Biochemist: The surface this nanobody covers runs across helix, loop and strand on an Lrp/AsnC family transcriptional regulator from Tateyamaria sp.

Target: MSTCVFIQIRCRPGTTYKVAEEITLREIHSELYSTSGAYDLLMKLYVPADQDVGKFINEHLLDIDGIERSMTTMTFKVF

Starting binder: QVQLVESGGGLVQAGGSLRLSCAASGSNFSIYLMGWYRQAPGKQRELVAVIYRSGRIKYADSVEGRSTISSDNAKNTVYLQLSSLKPEDTAVYYCNAHIRLNPPSNEVYRYWGQGTQVTVSS

A model of the two together, with the target as the first chain:
């Protein structure tokens, strides 16, 4: 059983493609998009229901150089 | 607001040691990870060490075996013990943290300290 989570990522100017490449190499995401607006990337991922989403982000995402801001949206129900 | 305040830099002879510290101050925040970077004159900033909230640690190859990172989570403080220092370790050392502010915010921001100078004389 997994929780679907969306993460928006703001990157340091000039680093967005490098950050996207690193996310891909780590095989973190289900889907990864570049976006307009306040953030540069939108990532969809599944976290096992028995794992802490905050710990997952801490351990697997935030140490990528270039990430300056992130916002996590938890989901509860699919309609 | 959150501020990162570094201390412990200075002048030391080759082979010597220094202990750097960085404290996060403010209210209503959570730290996801803290670490140290350094920048020598004319060079790009490079990772030195990262400590995760779980206690897991990652070191850059250039300092492995000569540095020890630790944290006091109760004081929101990270330490970097540098030993067997070489002139090439001369740099400004920057504290770095990824911090979530004030619930119910879901945003995590990257913060930097002002830097502390480490100078290793030959």
């Amino acid at each position: 059983m997994s929780t679907c989570v969306f993460i928006q990522i703001r990157c340091r100017p000039g680093t967005t493609y490098k950050v996207a490449e690193e996310i891909t190499l780590r095989e973190i995401h289900s889907e990864l998009y570049s976006t307009s607006g306040a953030y540069d990337l939108l990532m969809k991922l599944y976290v096992p229901a028995d794992q802490d989403v905050g710990k997952f982000i801490n351990e697997h995402l935030l140490d990528i150089d270039g990430i300056e801001r992130s916002m996590t949206t938890m989901t509860f129900k699919v309609f | 607001q959150v501020q990162l305040v570094e201390s412990g830099g200075g002048l030391v002879q080759a082979g010597g040691s220094l202990r750097l510290s960085c404290a996060a101050s403010g209210s209503n925040f959570s730290i996801y990870l803290m670490g140290w970077y350094r920048q020598a004159p004319g060079k790009q900033r490079e990772l030195v060490a990262v400590i995760y909230r779980s206690g897991r640690i990652k070191y850059a190859d250039s300092v492995e075996g000569r540095s020890t990172i630790s944290s006091d989570n109760a004081k929101n403080t990270v330490y970097l013990q540098l030993s067997s220092l070489k002139p090439e370790d001369t740099a400004v050392y920057y504290c770095n943290a990824h911090i979530r502010l004030n619930p119910p915010s879901n945003e995590v921001y990257r913060y930097w300290g002002q830097g502390t100078q480490v100078t290793v004389s030959s």

How do they meet?

Structural biologist: Every structure and binding effect here is computed, not measured. Numbering is sequential along each chain, without an antibody scheme. The binder's CDR1 and CDR2 cover the target's helical Asn58 and Glu59 and loop residues Leu62 and Asp63. CDR3 pairs with the target strand from Glu68 to Thr72. Each variant is built on, and compared with, the best design so far, the incumbent.

Biochemist: What's the predicted effect of E107Y on binding?

Structural biologist: Negative. In CDR3, Glu107 hydrogen-bonds to target Tyr39 and rests against Met71. The variant has no reliable placement; perhaps a bulky ring cannot replace that carboxylate.

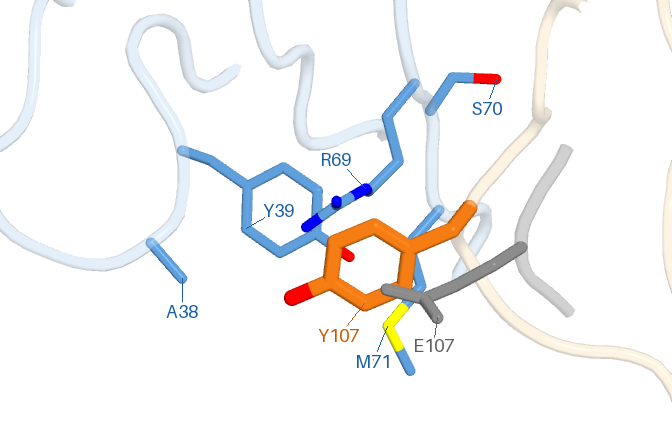
E107Y overlaid on the earlier pose near target Tyr39 and Met71, with the old side chain gray, the new orange and target residues blue. Dashes in these pictures mark polar contacts in a single prediction; only those that persist from model to model count as bonds in the text.

Biochemist: Could Y52T with S54N cost the binder some grip?

Structural biologist: Yes, the predicted grip loosens. In CDR2, Tyr52 lies against target Asn58 and Glu59 and hydrogen-bonds to Asp63, while Ser54 bonds to Glu59. The variant's pose is uncertain, and either change could be responsible.

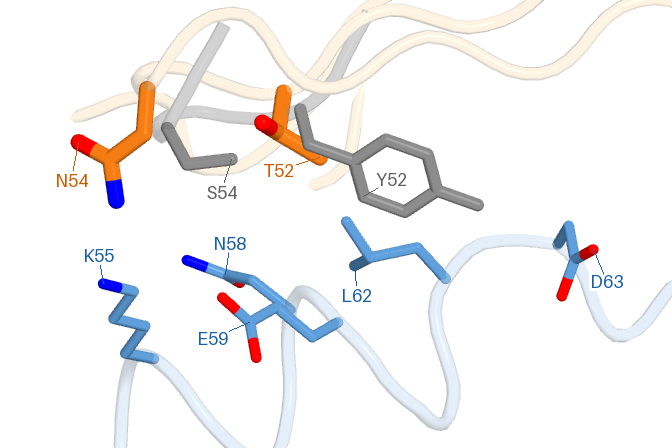
Y52T and S54N near target Asn58, Glu59 and Asp63.

Biochemist: Can Y32R with N106R be regarded as beneficial?

Structural biologist: No, it is predicted to be detrimental. CDR1's Tyr32 touches target Asn58 and Leu62, and CDR3's Asn106 bonds to the target's Thr72 backbone. Long, charged arginines may fit poorly, but no dependable pose shows how.

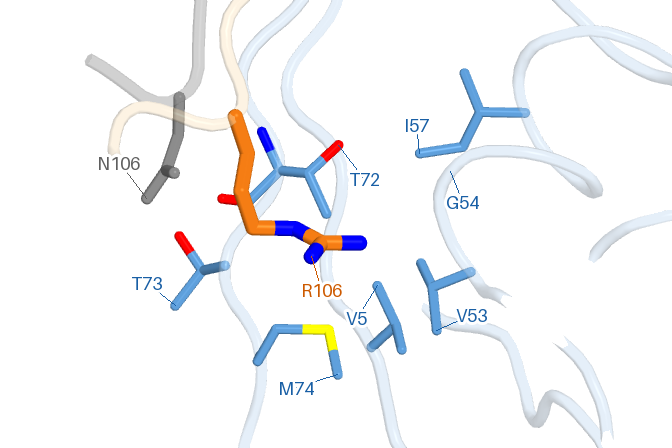
N106R overlaid on the earlier pose near target Thr72 and Met74.

Biochemist: Imagine a version differing only by L101G and V108I. How would its affinity compare?

Structural biologist: Lower, by prediction. Leu101 has no lasting target contact, while Val108 pairs backbones with target Ser70. The variant's position is unresolved. Glycine might loosen CDR3, or isoleucine crowd the pairing.

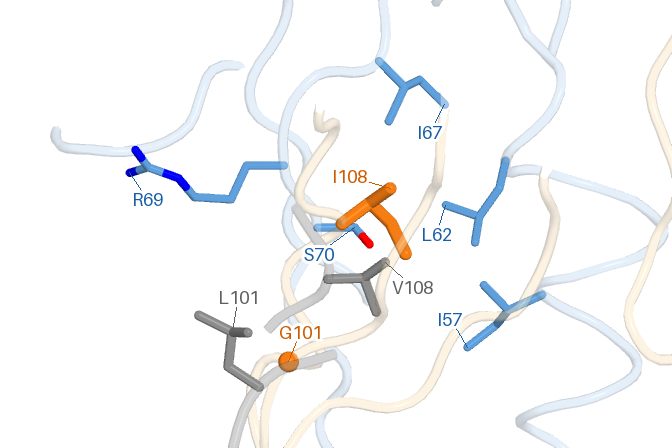
V108I and L101G overlaid on the earlier pose near target Leu62 and Ser70.

Biochemist: Is the interaction likely to be reinforced by Y32F with R53I?

Structural biologist: No, the models suggest it is undermined. Tyr32 bonds to target Asn58 through its backbone, which phenylalanine shares, and CDR2's Arg53 only grazes that residue. Those contacts don't explain why the pose becomes uncertain.

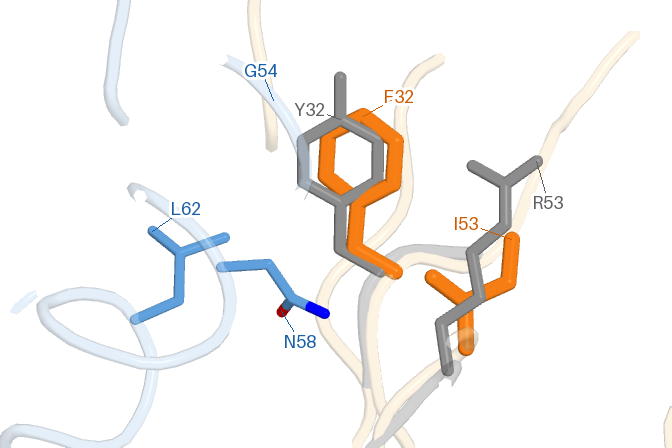
Y32F and R53I near target Asn58 and Leu62.

Biochemist: What's the computed effect of E107R with V108D?

Structural biologist: Negative, without a trustworthy pose. The charge facing target Tyr39 reverses, and another charge enters the pairing with target Ser70. Either could disturb CDR3.

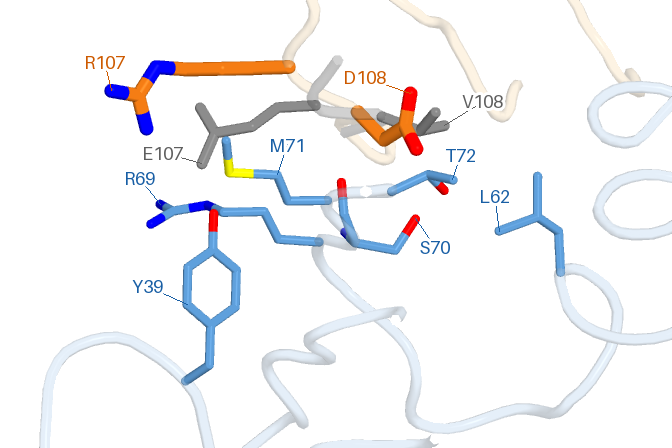
V108D and E107R overlaid on the earlier pose near target Tyr39, Ser70 and Met71.

Biochemist: Could R56N cost some grip?

Structural biologist: No, the predicted grip stays about as before. CDR2's Arg56 forms a salt bridge with target Glu59 and bonds to its backbone; asparagine hardly reaches it. That bridge seems dispensable, though the incumbent keeps arginine.

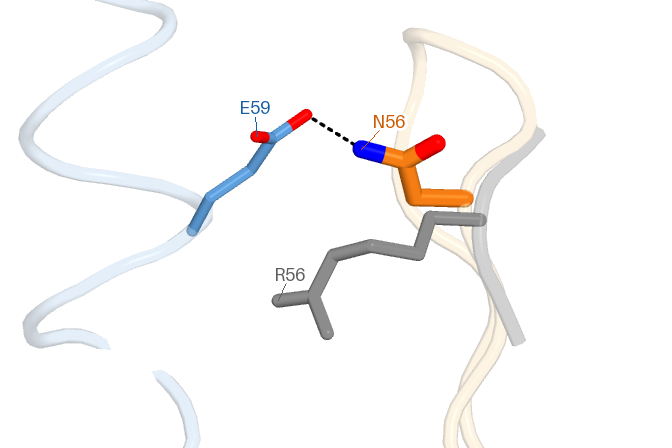
R56N beside target Glu59.

Biochemist: Would Y52E with Y109D be beneficial?

Structural biologist: No, it is predicted to be inconsequential. Glu52 loses tyrosine's bond to target Asp63 and puts negative charge near Glu59, which loses hydrogen bonds from binder Ser54 and Arg56. In CDR3, Asp109 adds a salt bridge to target Arg69, where tyrosine simply rested. Gain and loss may cancel, and the starting design stays.

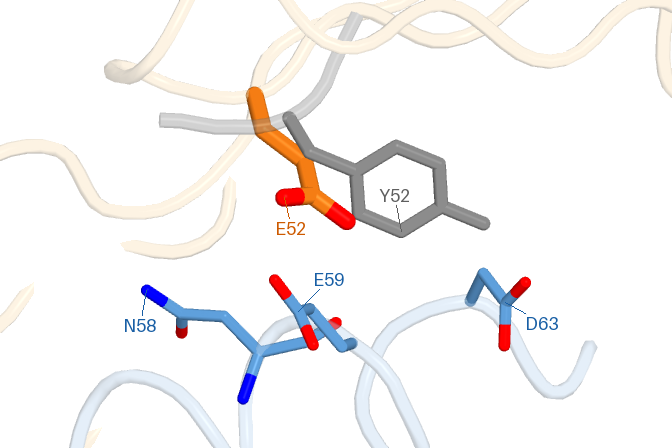
Y52E near target Asn58, Glu59 and Asp63.

Biochemist: How would affinity compare with L33F and R110N?

Structural biologist: It is modelled as lower. CDR1's Leu33 sits against target Leu62 and Asp63. CDR3's Arg110 forms salt bridges with target Asp65 and Glu68, which asparagine cannot. That may matter, but the new pose is unreliable.

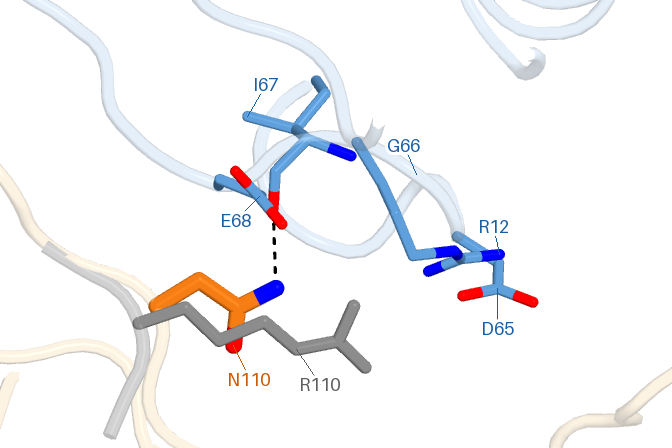
R110N near target Arg12, Asp65 and Glu68.

Biochemist: Are H98N and N102T likely to reinforce the interaction?

Structural biologist: Yes, by prediction, and this variant becomes the incumbent. In CDR3, Asn98 keeps histidine's bond to the target's Leu62 backbone without leaning on that residue. Binder Arg110 gains bonds to the target's Leu62 and Ile64 backbone, though some CDR1 and CDR2 packing goes. A smaller residue 98 may make room for it, but Thr102, despite lacking steady contacts, could contribute.

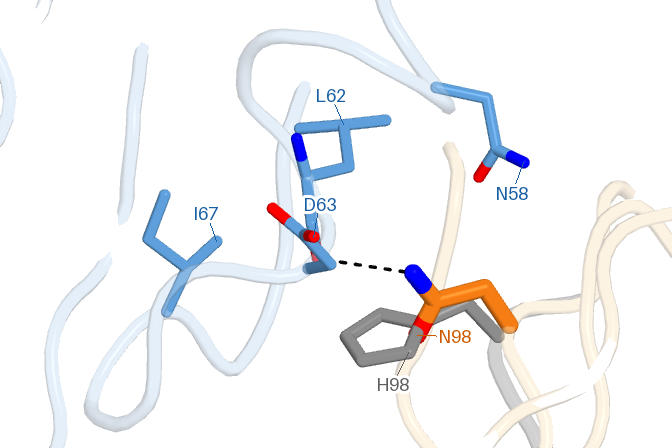
H98N near target Leu62, Asp63 and Ile67.

Biochemist: What's the predicted effect of S54T with Y109L?

Structural biologist: Negative. Thr54 keeps the bond to target Glu59 and adds contact with Lys55, but Leu109 only skims target Glu68 and Arg69. Losing the broad ring against Arg69 is a plausible cause.

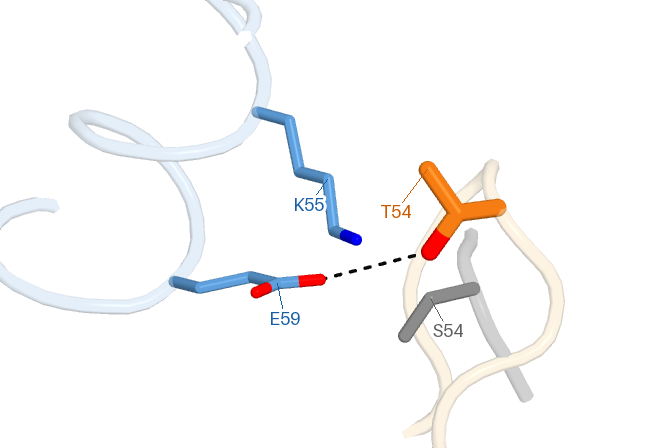
S54T near target Lys55 and Glu59.

Biochemist: Could N98R loosen the grip?

Structural biologist: Yes, the predicted loss is large, and no convincing pose remains. Asn98 bonds to the target's Leu62 backbone, as binder Arg110 does. Another arginine there probably brings crowding and repulsion.

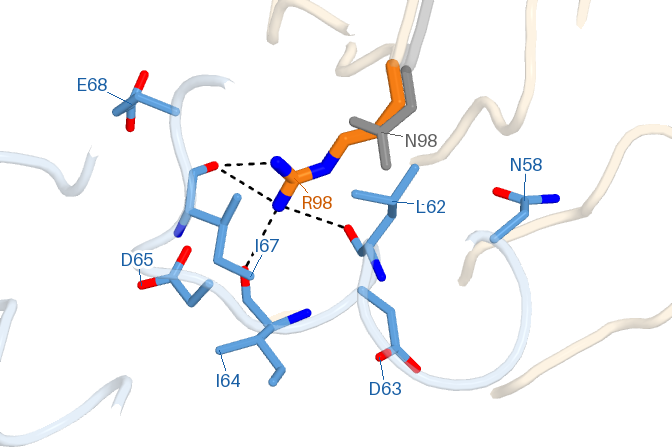
N98R near target Leu62, Asp63 and Ile64.

Biochemist: Can Y52W with R110Y be considered beneficial?

Structural biologist: No, it is computed to be severely detrimental, with the placement in doubt. Tryptophan lacks Tyr52's hydroxyl for target Asp63, and tyrosine cannot reproduce Arg110's spread of hydrogen bonds along the target loop.

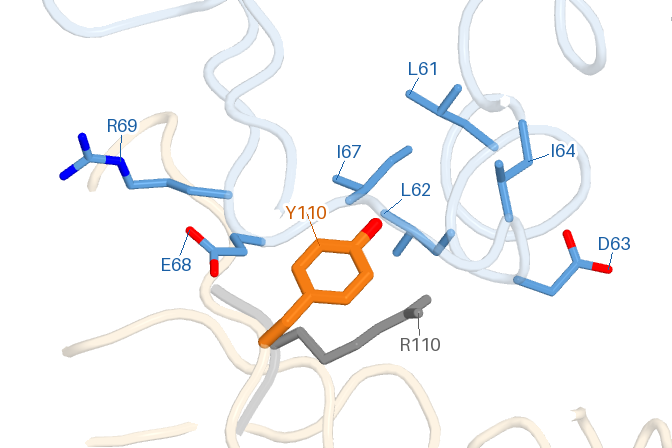
R110Y near target Leu62, Ile64 and Glu68.

Biochemist: Imagine adding only N28S and P104S. How would affinity compare?

Structural biologist: Higher, in the models, so both are carried forward. Neither position, in CDR1 and CDR3 respectively, steadily touches the target before or after. Binder Asn106 gains packing and a hydrogen bond at target Thr72. Removing proline may let CDR3 settle, but neither change is isolated.

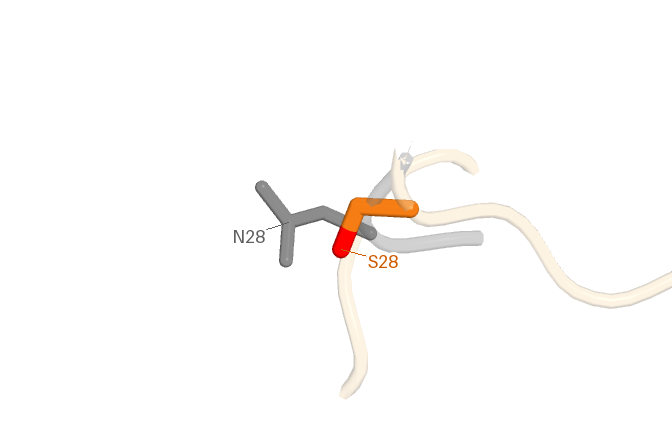
N28S, with no target residue close enough to be drawn.

Biochemist: Is the interaction likely to be reinforced by N106D with R110Y?

Structural biologist: No, it is predicted to be badly undermined, and the pose is unclear. Aspartate lacks the amide donor Asn106 can offer the target's Thr72 backbone, while tyrosine removes Arg110's hold on the target loop. Both ends of the strand pairing may suffer.

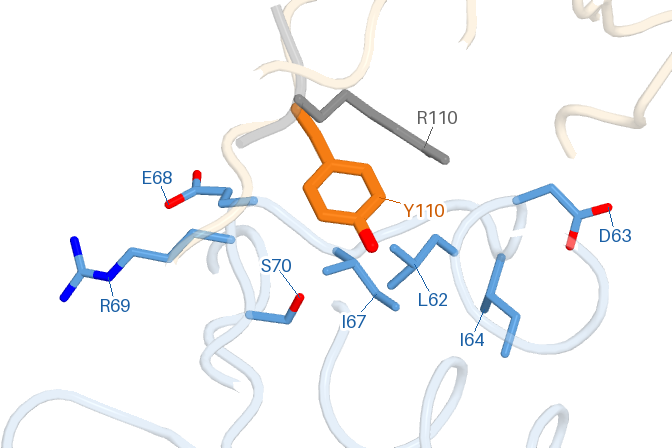
R110Y near target Leu62, Asp63, Ile64 and Glu68.

Biochemist: What's the computed effect of Y32E?

Structural biologist: Strongly positive, making this the incumbent. Tyr32 rests against target Asn58, whereas Glu32 bonds to it through its own backbone. Binder Tyr52 regains contact with that asparagine, while Asn106 loses its packing against target Thr72. Shedding the ring may help CDR1 settle, but these shifts don't fully explain so large a gain.

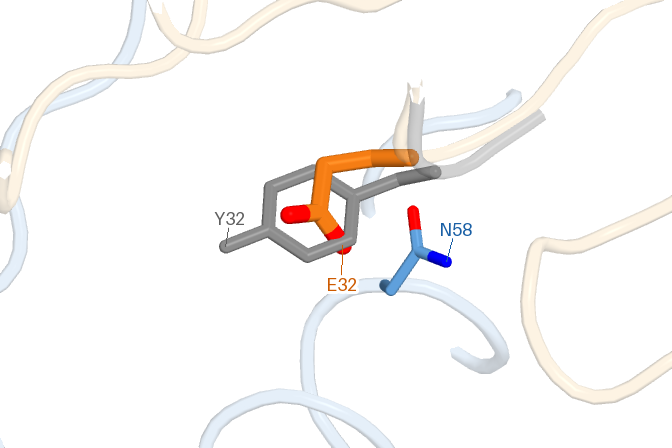
Y32E beside target Asn58.

Biochemist: Could Y52Q with N98H cost some grip?

Structural biologist: Yes, the predicted grip loosens greatly. Gln52 bonds to the target's Asn58 backbone instead of Asp63, and binder Ser54 releases target Glu59. His98 leans on target Leu62 again, while binder Arg110 trades its bond there for a salt bridge with target Asp65, near positively charged Arg12. This fits residue 98 steering Arg110, though Gln52 may share the blame.

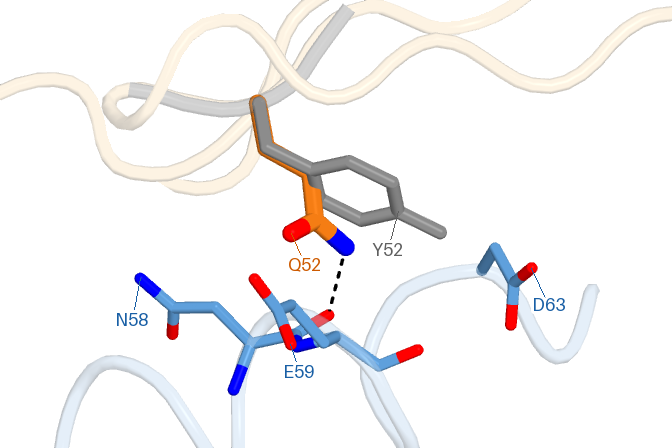
Y52Q near target Asn58, Glu59 and Asp63.

Biochemist: Would Y52L with V108T be beneficial?

Structural biologist: No, it is modelled as detrimental. Leu52 keeps the packing but cannot bond to target Asp63. Thr108 adds hydrogen bonds to target Ser70, yet binder Ser54 and Glu107 lose theirs to target Glu59 and Tyr39. The new bonds apparently don't compensate.

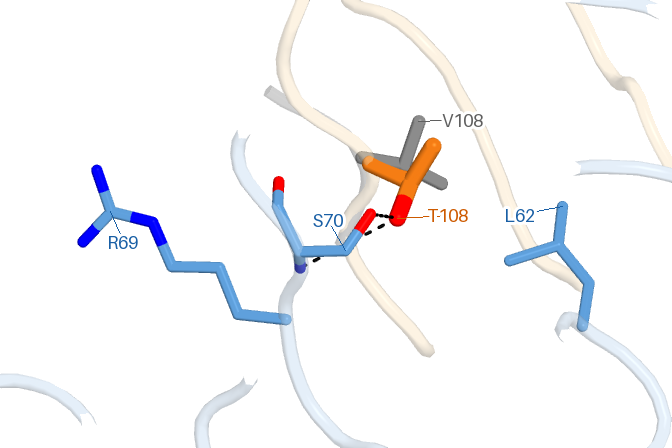
V108T near target Leu62, Arg69 and Ser70.

Biochemist: How would affinity compare with L33F alone?

Structural biologist: Roughly unchanged, by prediction, so leucine stays. Phenylalanine touches the same target Leu62 and Asp63, and framework Arg45 gains packing against target Asp65. This tolerance points to R110N in the earlier pairing, although the background differs.

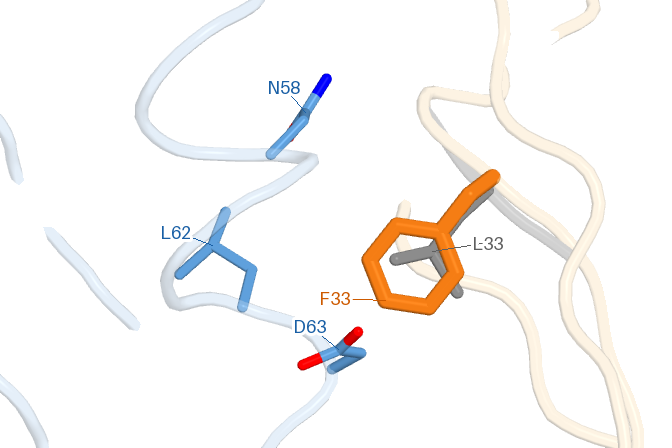
L33F near target Asn58, Leu62 and Asp63.

Biochemist: Which design comes out best?

Structural biologist: The one carrying N28S, Y32E, H98N, N102T and P104S. It is predicted to bind far better than the start, with a confidently modelled interface.

Final binder: QVQLVESGGGLVQAGGSLRLSCAASGSSFSIELMGWYRQAPGKQRELVAVIYRSGRIKYADSVEGRSTISSDNAKNTVYLQLSSLKPEDTAVYYCNANIRLTPSSNEVYRYWGQGTQVTVSS

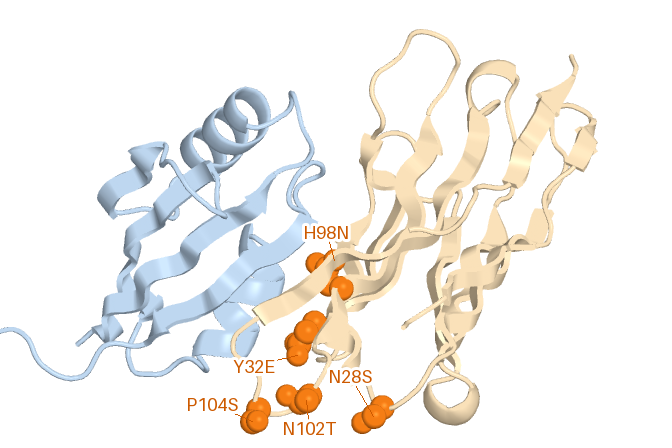
The whole final complex, with the target pale blue, the binder pale orange and side chains that differ from the start as orange spheres.

Biochemist: So what does this target want?

Structural biologist: The predictions favor CDR3 pairing with the target's Glu68 to Thr72 strand, with binder Asn106 at Thr72, Glu107 at Tyr39, Val108 at Ser70 and Tyr109 against Arg69. For the backbone of the target's Leu62 loop, they favor hydrogen-bond donors: arginine at binder position 110 and a compact asparagine at 98.

Along the target helix, they favor glutamate over tyrosine at binder position 32, a small hydroxyl at 54 for target Glu59, and tyrosine at 52, which also reaches target Asp63. Binder Arg45 and Lys58 supply salt bridges to target Asp65 and Asp63, though neither is varied. Position 33 accepts leucine or phenylalanine, and 56 appears not to need its charge.

They disfavor tyrosine at 107 and arginine at 98. Replacing Arg110 or removing the hydroxyl-bearing ring at 52 also looks risky, although that evidence comes only from paired changes.